# Side-chain replacements in a minibinder for a GntR-type protein

Target, an HTH gntR-type domain-containing protein: MTLSKFNLPDLGNTPSTSEIITRHLREAIVAGHFAEDEPIRQDDIARQFNVSKIPVREALKRLEAEGLVMFQRNRGAMVTRISEVELAQMFEVRMLLEDKVLRLAIPNMTEDTFARAEAICREFIGEDDVGRWAELNWQLHACLYEPAQRPFLVGLIRSVHDKLERYLRMQMSLSAGKERADHEHREILDACRAGDVERAVKLLDEHIAGVCKTLFEFLPSSH

Starting minibinder: MNKAQRKKMIRHYERALRRAKKLLKEVENSPDPDSPSSQELIWILKKMIDFYKFMIEILKELL

In silico complex, binder last:
């Protein structure tokens, strides 16, 4: 039996095996499929993808560089935990950087900006899959920040959102949090459309602070 | 356990708040407070002060 007798896929333009694994593991981590203390078992992952451990290890190194995974001696790979101290520090960074980037963005916003943001808001409120809420939330923020023309700054903000993504999904699930987020996003968008920089930033600050407060209210008390 | 940690965090933010307020007054009373760099520093310090006040308030509420 020769390879010429098989209908072989074109692999020249496909993502690498480790890239595919990275994407699926990231989605599983964000969706909460790993408990905080649960090791990510390379053997199980390799078996599920029908691959060797090499691309799995590569994927885990990429996730570690992104901050979603950490390697621990004698424990292997674990989903990153966020302490109350670290959570507070991340929200400090968010409130400073996102205020600044929105101020830079508003003078450059266009009708295309507003149309794209409105479409994301409609997709967000209509999305029933909790696993997609944090990404749609980011897409809205990123849409509003892109006109600042500061891709490095937006990338730093994205990296903080990625570390918080598990907790942001949890926050949106709590106490009508999805509906409150949608309302707050639309208020920010309205202020942006009006060109009212100070109102838009004040609304953004209040939105971020409300998310922070909700997360602190629901963090575990067992230490 | 969380109460003890939250009290420690409150003390941390109260110290940071006092330091930030002192630095803000020093910049506002400097020889050239209206310079662009002084105004940027004033803005940053005011944002930090607002955040520290916010953290103190929510941590005290949760005690």
């Amino acid at each position: 039996m020769t390879l010429s007798k098989f209908n072989l896929p074109d692999l020249g333009n496909t993502p690498s095996t480790s890239e595919i694994i990275t994407r699926h593991l990231r989605e599983a981590i964000v969706a909460g499929h790993f408990a905080e203390d649960e090791p990510i078992r390379q053997d199980d992952i390799a078996r599920q993808f029908n691959v060797s451990k090499i691309p799995v290890r590569e994927a885990l190194k990429r996730l570690e560089a992104e901050g979603l995974v950490m390697f621990q001696r004698n424990r292997g790979a674990m989903v990153t935990r966020i302490s109350e101290v670290e959570l507070a520090q991340m929200f400090e960074v968010r409130m400073l950087l996102e205020d600044k980037v929105l101020r830079l963005a508003i003078p450059n916003m266009t009708e295309d900006t507003f149309a794209r943001a409105e479409a994301i808001c409609r997709e967000f409120i209509g999305e029933d899959d909790v696993g997609r809420w944090a990404e749609l939330n980011w897409q809205l923020h990123a849409c509003l920040y892109e006109p600042a023309q500061r891709p490095f700054l937006v990338g730093l903000i994205r990296s903080v959102h990625d570390k918080l993504e598990r907790y942001l999904r949890m926050q949106m699930s709590l106490s009508a949090g999805k509906e409150r987020a949608d309302h707050e996003h639309r208020e920010i968008l309205d202020a942006c459309r009006a060109g009212d920089v100070e109102r838009a930033v004040k609304l953004l600050d209040e939105h971020i602070a409300g998310v922070c407060k909700t997360l602190f209210e629901f963090l575990p008390s067992s230490h | 356990m969380n109460k003890a940690q939250r009290k420690k965090m409150i003390r941390h933010y109260e110290r940071a708040l006092r330091r930030a307020k002192k630095l803000l007054k020093e910049v506002e009373n400097s020889p050239d407070p209206d310079s662009p760099s002084s105004q940027e520093l004033i803005w940053i310090l005011k944002k930090m002060i607002d955040f520290y006040k916010f953290m103190i308030e929510i941590l005290k509420e949760l005690l």

The site spans helical target residues from Glu84 to Arg103 and from Asp205 to Glu217, plus nearby loops, and mixes hydrophobic and charged side chains. The binder meets it mainly through the second of its two helices. Residues numbered up to 63 here are the binder's, and all higher numbers are the target's.

All structures and binding outcomes are computed estimates, and none has been measured. Each variant is made from the running best, initially the starting design, and compared with it.

## p.Met1Ile, p.Gln5Leu, p.Lys47Gly, p.Phe51Lys

Met1 and Gln5 only graze the target. On helix 2, Lys47 forms salt bridges with target Asp99 and Asp205, and Phe51 rests against Phe91, Glu92 and Met95. Should I expect these replacements to boost binding?

Prediction: No, expect a decline. No reliable pose emerges, plausibly because glycine gives up the salt bridges and lysine brings charge to a largely hydrophobic patch.

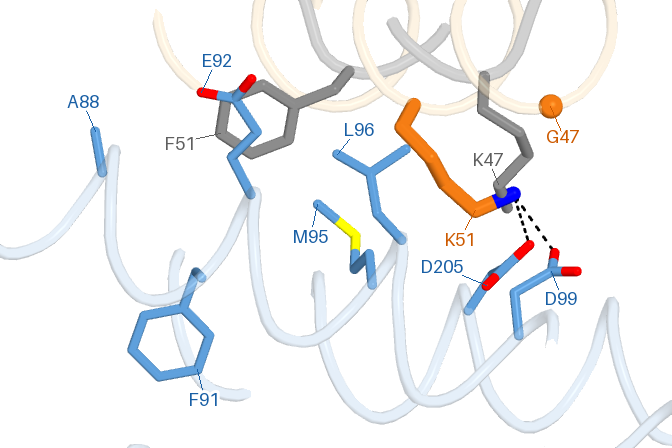
Binder p.Phe51Lys and p.Lys47Gly near target Phe91, Met95, Asp99 and Asp205, with old side chains gray, new ones orange and target residues blue. These views use one predicted model apiece and draw its polar contacts as dashes; the text goes by what most predictions agree on, which may be fewer bonds.

## p.Asn2Gln, p.Lys47Asn, p.Phe51Arg, p.Tyr52His

Lys47 and Phe51 change again, with Asn2, which skims the target's Pro220 loop, and Tyr52, which brushes Glu92. Do these replacements make the association less stable?

Prediction: Yes, it becomes far less stable. The binder's placement is uncertain. Neutral asparagine cannot form salt bridges, and arginine probably suits the phenylalanine's patch poorly.

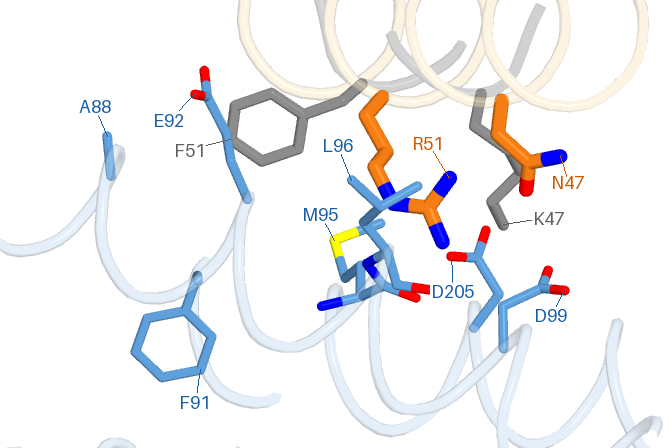
Binder p.Phe51Arg and p.Lys47Asn near target Phe91, Met95 and Asp99.

## p.Asn2Glu, p.Tyr13Phe, p.Glu40Gln, p.Trp43Met

Asn2 and Tyr13 make glancing contacts. Glu40 pairs with target Lys100, and Trp43 lies against Asp99 and Lys100. Would this variant be a stronger or a weaker candidate?

Prediction: Weaker, it seems. Glu2 meets Pro220 and Phe13 meets Ala88, but Met55 leaves Ala88, and Gln40 and Met43 hardly reach the target. Losing the salt bridge and broad tryptophan ring may outweigh the gains.

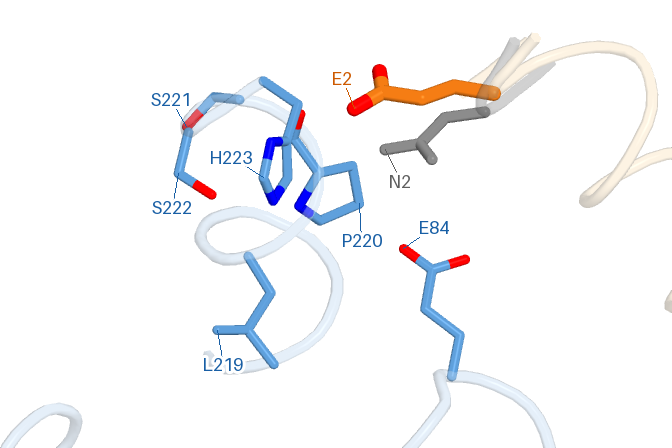
Binder p.Asn2Glu near target Glu84 and Pro220.

## p.Asn2Tyr, p.Met9Ala, p.Phe51Leu, p.Leu62Asn

Besides Asn2 and Phe51, this variant alters Met9, on helix 1 against target Glu84 and Val85, and Leu62, against Phe216 and Glu217. Is binding predicted to drop?

Prediction: Yes, it is predicted to drop. No dependable pose results. Smaller or more polar side chains likely thin the hydrophobic contact.

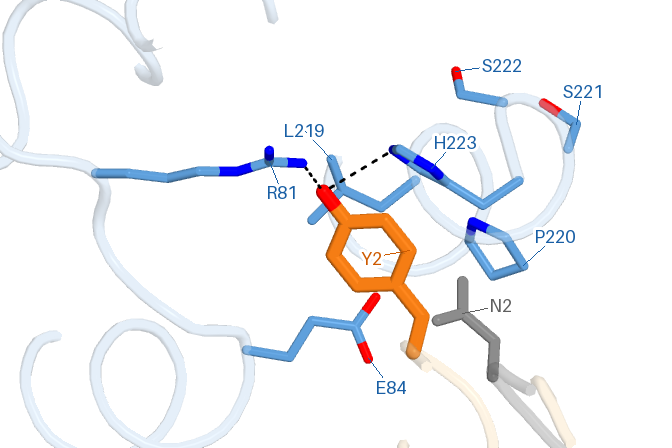
Binder p.Asn2Tyr near target Arg81, Glu84 and Pro220.

## p.Gln5Ser, p.Met9Gly, p.Glu40Asp, p.Leu59Ile

Gln5 and Met9 face target Glu84 and Val85, Glu40 pairs with Lys100, and Leu59 leans on Phe216. Are these gain-of-affinity replacements?

Prediction: No, they reduce modelled affinity. The binding geometry is unresolved. Glycine removes Met9's side chain and may also loosen helix 1.

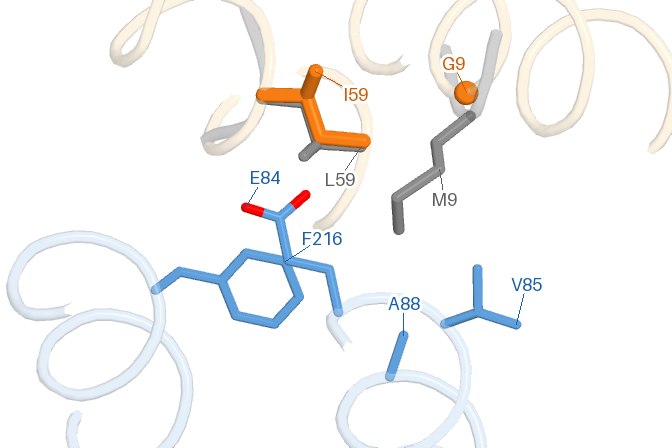
Binder p.Met9Gly and p.Leu59Ile near target Val85 and Phe216.

## p.Arg6Tyr, p.Trp43Thr, p.Lys47Met, p.Glu61Gln

Arg6 pairs with target Glu84, Lys47 with Asp99 and Asp205, and Glu61 with Lys213, while Trp43 covers Asp99 and Lys100. Would swapping the running best for this variant improve our hit?

Prediction: No, it is a large setback. No trustworthy pose is found, perhaps because neutral replacements remove charge pairing all along the interface.

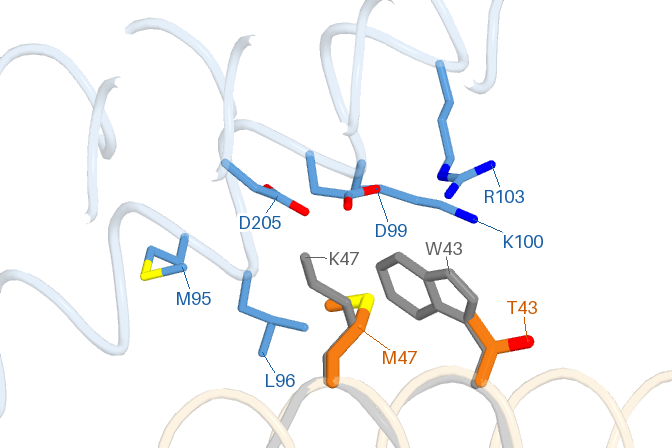
Binder p.Lys47Met and p.Trp43Thr, laid onto the earlier design's pose, near target Asp99, Lys100 and Asp205.

## p.Arg6Glu, p.Met9Tyr, p.Glu40Trp, p.Tyr52Asn

Arg6 and Met9 both engage target Glu84, Glu40 pairs with Lys100, and Tyr52 brushes Glu92. Should I expect these replacements to boost binding?

Prediction: No, expect a decline. Without a clear pose the cause is uncertain, though Glu6 could repel Glu84 and tryptophan cannot keep the Lys100 salt bridge.

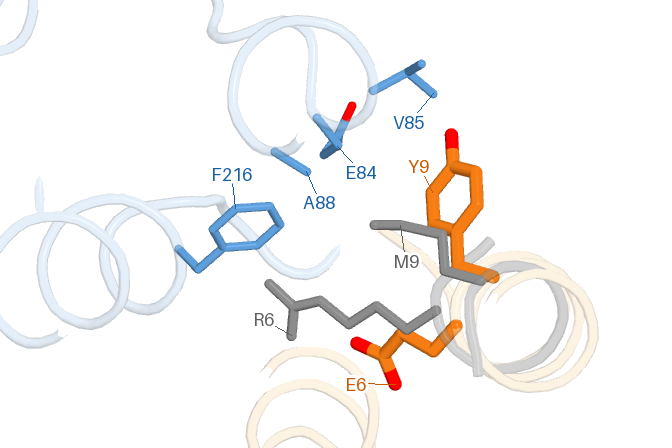
Binder p.Met9Tyr and p.Arg6Glu near target Glu84 and Val85.

## p.Gln5Lys, p.His12Tyr, p.Tyr13His, p.Leu59Phe

On helix 1, Gln5 grazes target Glu84 and Val85, His12 has no steady partner, and Tyr13 skims Ala88. Leu59 leans on Phe216. Do these replacements make the association less stable?

Prediction: No, it becomes far more stable, and this variant is now the running best. Lys5, although near the like-charged Arg81, takes over the Glu84 salt bridge from Arg6 and hydrogen-bonds to the His223 backbone. Tyr12 rests on Val85 and hydrogen-bonds to Gln89. His13 remains marginal, and Phe59 keeps the Phe216 contact.

Elsewhere, Met1 reaches Phe216 as Ile58 leaves it, Met48 meets Leu96, and Tyr52 settles against Glu92. Firmer anchoring of helix 1 and aromatic packing at position 59 may both help, but no replacement can be credited alone.

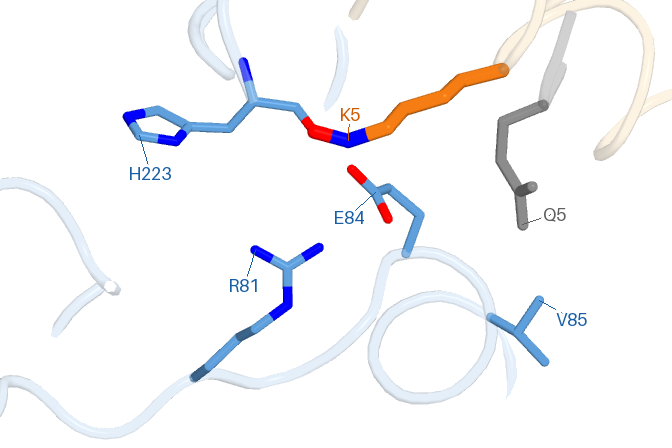
Binder p.Gln5Lys near target Arg81, Glu84 and His223.

## p.Asn2Leu, p.Phe54Tyr, p.Met55Ser, p.Leu62Ala

Asn2 grazes target Ser221, and Leu62 touches Glu217. Phe54 covers Ala209 and Cys212, while Met55 sits among Ala88, Cys212 and Phe216. Would this variant be a stronger or a weaker candidate?

Prediction: Much weaker, it seems. It cannot be placed reliably. Added hydroxyls and smaller side chains probably suit this mostly nonpolar surface poorly.

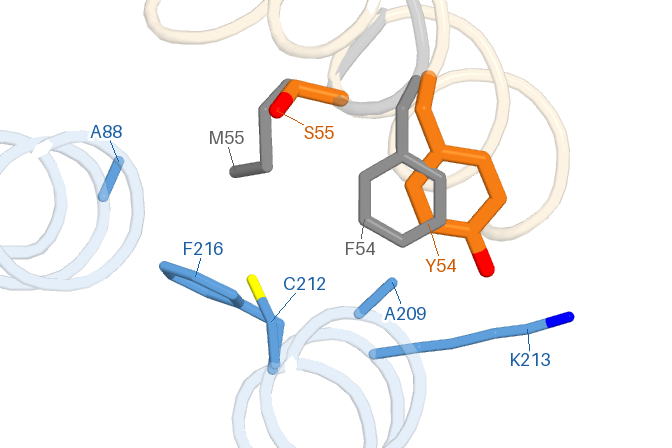
Binder p.Phe54Tyr and p.Met55Ser, laid onto the earlier design's pose, near target Ala209, Cys212 and Phe216.

## p.Met1Lys, p.Tyr12Phe, p.Phe59Asn, p.Leu62Tyr

Met1 nestles against target Glu84, Phe216 and Leu219. Tyr12 bonds to Gln89, Phe59 meets Phe216, and Leu62 touches Glu217. With these replacements, is binding predicted to drop?

Prediction: Yes, sharply. Tyr62 gains a hydrogen bond to Glu217, but Lys1 and Asn59 lack steady contacts, Phe12 keeps only Val85, and Lys5 loses its salt bridge. Placing polar residues around Phe216 likely contributes.

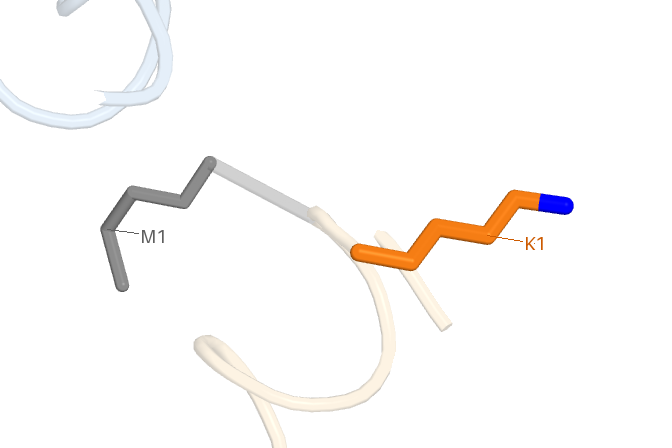
Binder p.Met1Lys, with the old binder laid onto the new pose and no target residue close enough to draw.

## p.Asn2Thr, p.Pro33Ala, p.Asp34Asn, p.Leu62Met

Asn2 grazes target Ser221, loop residues Pro33 and Asp34 have no steady target contact, and Leu62 touches Glu217. Are these gain-of-affinity replacements?

Prediction: Yes, modelled affinity improves, and this variant becomes the running best. Met62 reaches Phe216 as well as Glu217, while the other replacements add no contacts. Flexible methionine may fit this edge better, though the loop changes could also matter.

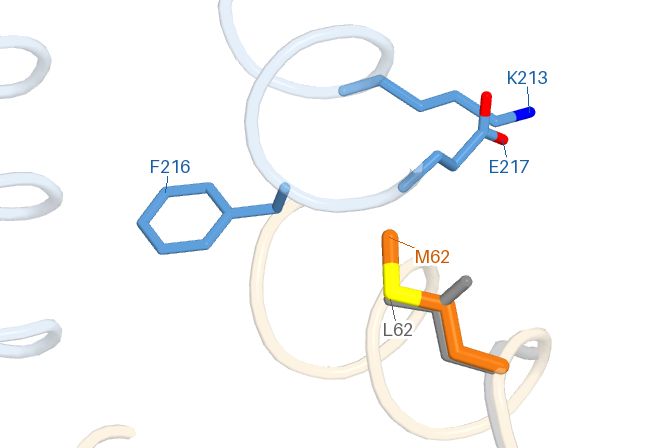
Binder p.Leu62Met near target Lys213, Phe216 and Glu217.

## p.Lys5Glu, p.Tyr12Val, p.Met48Leu, p.Phe51Met

Lys5 pairs with target Glu84, Tyr12 bonds to Gln89, Met48 touches Leu96, and Phe51 occupies the Phe91 patch. Would swapping the running best for this variant improve our hit?

Prediction: No, it is a major setback. No convincing pose appears. Glu5 may repel Glu84, valine lacks tyrosine's hydroxyl, and methionine lacks phenylalanine's flat ring.

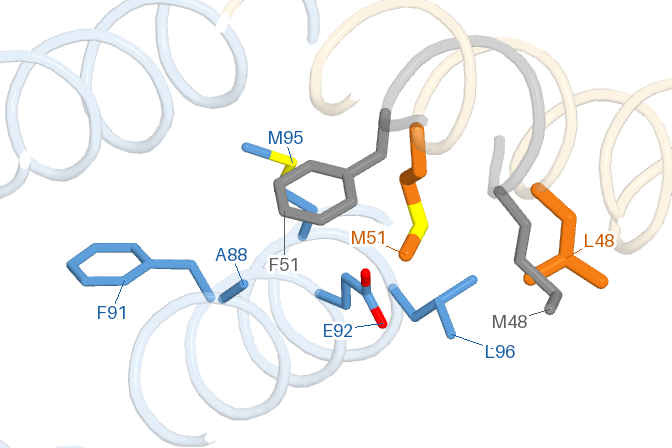
Binder p.Phe51Met and p.Met48Leu near target Phe91, Met95 and Leu96.

## p.Lys21Glu, p.Ile58Leu, p.Phe59Leu, p.Met62Leu

Lys21 has no steady target contact. Ile58 rests on target Lys213, and Phe59 and Met62 both meet Phe216. Should I expect these replacements to boost binding?

Prediction: No, expect a steep decline. The new leucines all reach Phe216, so local contacts do not explain it. Met1 loses its backbone hydrogen bond to Leu219, and Lys5 its bonds to Glu84 and His223, suggesting a shift in how the binder sits.

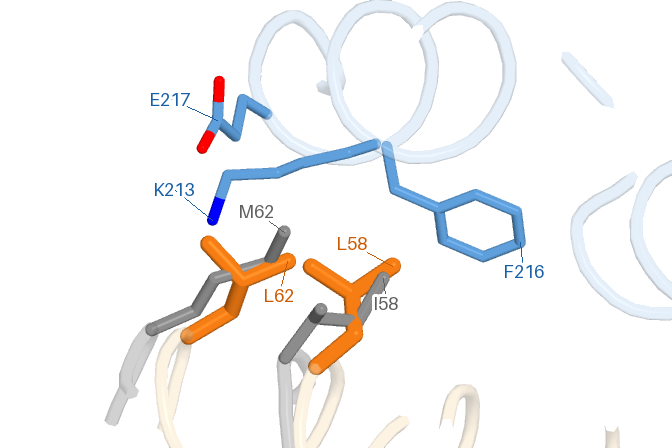
Binder p.Met62Leu and p.Ile58Leu near target Lys213, Phe216 and Glu217.

## p.Met1Ile, p.Phe54Tyr, p.Met55Trp, p.Met62Arg

Met1, Met55 and Met62 gather around target Phe216, and Phe54 covers Ala209 and Cys212. Would this variant be a stronger or a weaker candidate?

Prediction: Far weaker, it seems. Its pose is uncertain. Bulky tryptophan and charged arginine may disrupt the hydrophobic cluster.

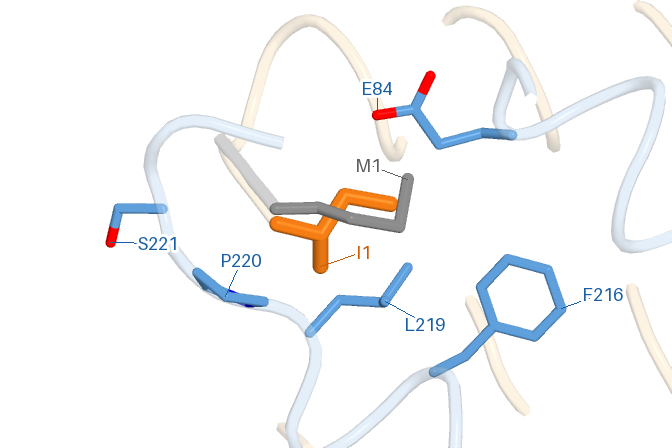
Binder p.Met1Ile, laid onto the earlier design's pose, near target Glu84, Phe216 and Leu219.

## p.Met1Val, p.Tyr12Phe, p.Glu40Asp, p.Glu61Lys

Met1 touches target Glu84, Phe216 and Leu219, and Tyr12 bonds to Gln89. Glu40 and Glu61 pair with Lys100 and Lys213, respectively. With these replacements, is binding predicted to drop?

Prediction: Yes, by a wide margin. Val1 holds Leu219 and adds a backbone hydrogen bond to Ser221 but misses Phe216. Phe12 loses Gln89, and Asp40 and Lys61 have no steady partners. Shorter reach and reversed charge probably cost those salt bridges.

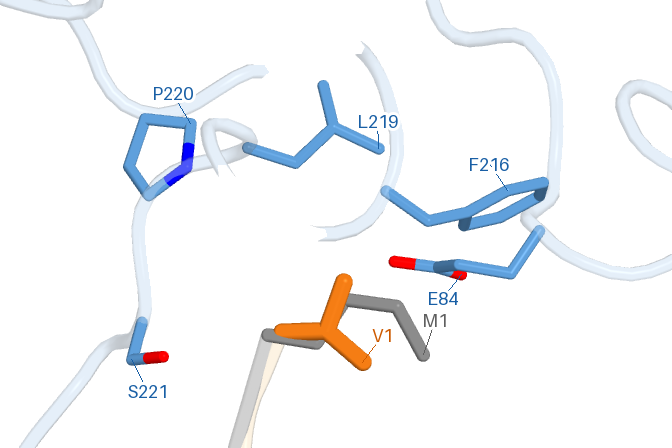
Binder p.Met1Val near target Phe216, Leu219 and Ser221.

## p.Glu40Leu, p.Lys47Ala, p.Phe51Asp, p.Tyr52Arg

Glu40 pairs with target Lys100, and Lys47 with Asp99 and Asp205. Phe51 occupies the Phe91 patch, and Tyr52 hydrogen-bonds to Glu92. Assume these replacements are introduced: is binding predicted to drop?

Prediction: Yes, steeply. No credible pose remains. The salt bridges cannot form, and Asp51 would put negative charge on a mostly nonpolar patch beside Glu92, a likely mismatch.

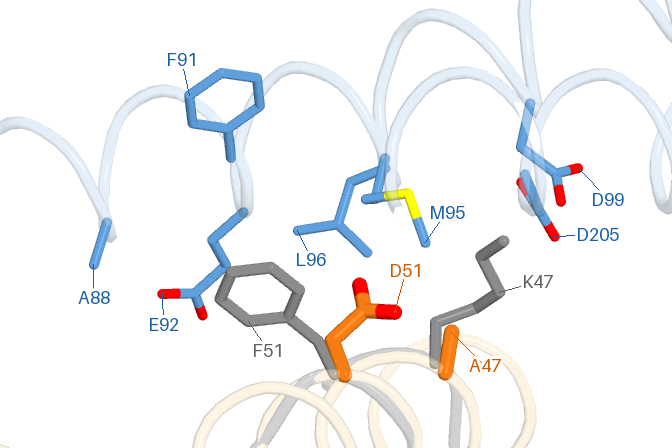
Binder p.Phe51Asp and p.Lys47Ala, laid onto the earlier design's pose, near target Phe91, Glu92 and Asp99.

## Which design is best overall?

The best design carries p.Gln5Lys, p.His12Tyr, p.Tyr13His and p.Leu59Phe, followed by p.Asn2Thr, p.Pro33Ala, p.Asp34Asn and p.Leu62Met. It is predicted to bind far better than the start, with a confidently modelled interface.

Its sequence: MTKAKRKKMIRYHERALRRAKKLLKEVENSPDANSPSSQELIWILKKMIDFYKFMIEIFKEML

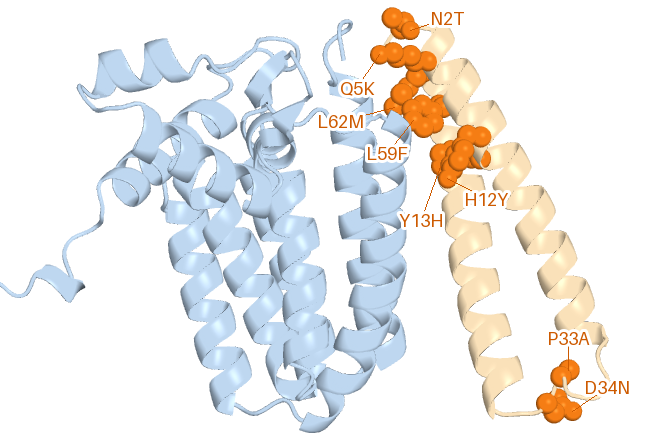
The whole final complex, with the target pale blue, the binder pale orange and side chains that differ from the start as orange spheres.

## What does this target want from a binder?

The predictions favor a hydrophobic face on helix 2: Phe51 against target Phe91 and Met95, Phe54 against Ala209 and Cys212, and Met55, Phe59 and Met62 around Phe216, joined there by Met1 and Met9. Trp43 extends the packing to Asp99 and Lys100.

Around that face, they favor long, complementary charged side chains: Lys5 for target Glu84, Lys47 for Asp99 and Asp205, Glu40 for Lys100, and Glu61 for Lys213. Tyr12 supplies both a ring for Val85 and a hydroxyl for Gln89.

They disfavor polar residues around Phe216, reversed charges and removal of the Tyr12 hydroxyl. Every variant replacing Met9, Lys47 or Phe51 fares worse, even with hydrophobic substitutes. Because the replacements always come in groups, each single-position preference remains an inference.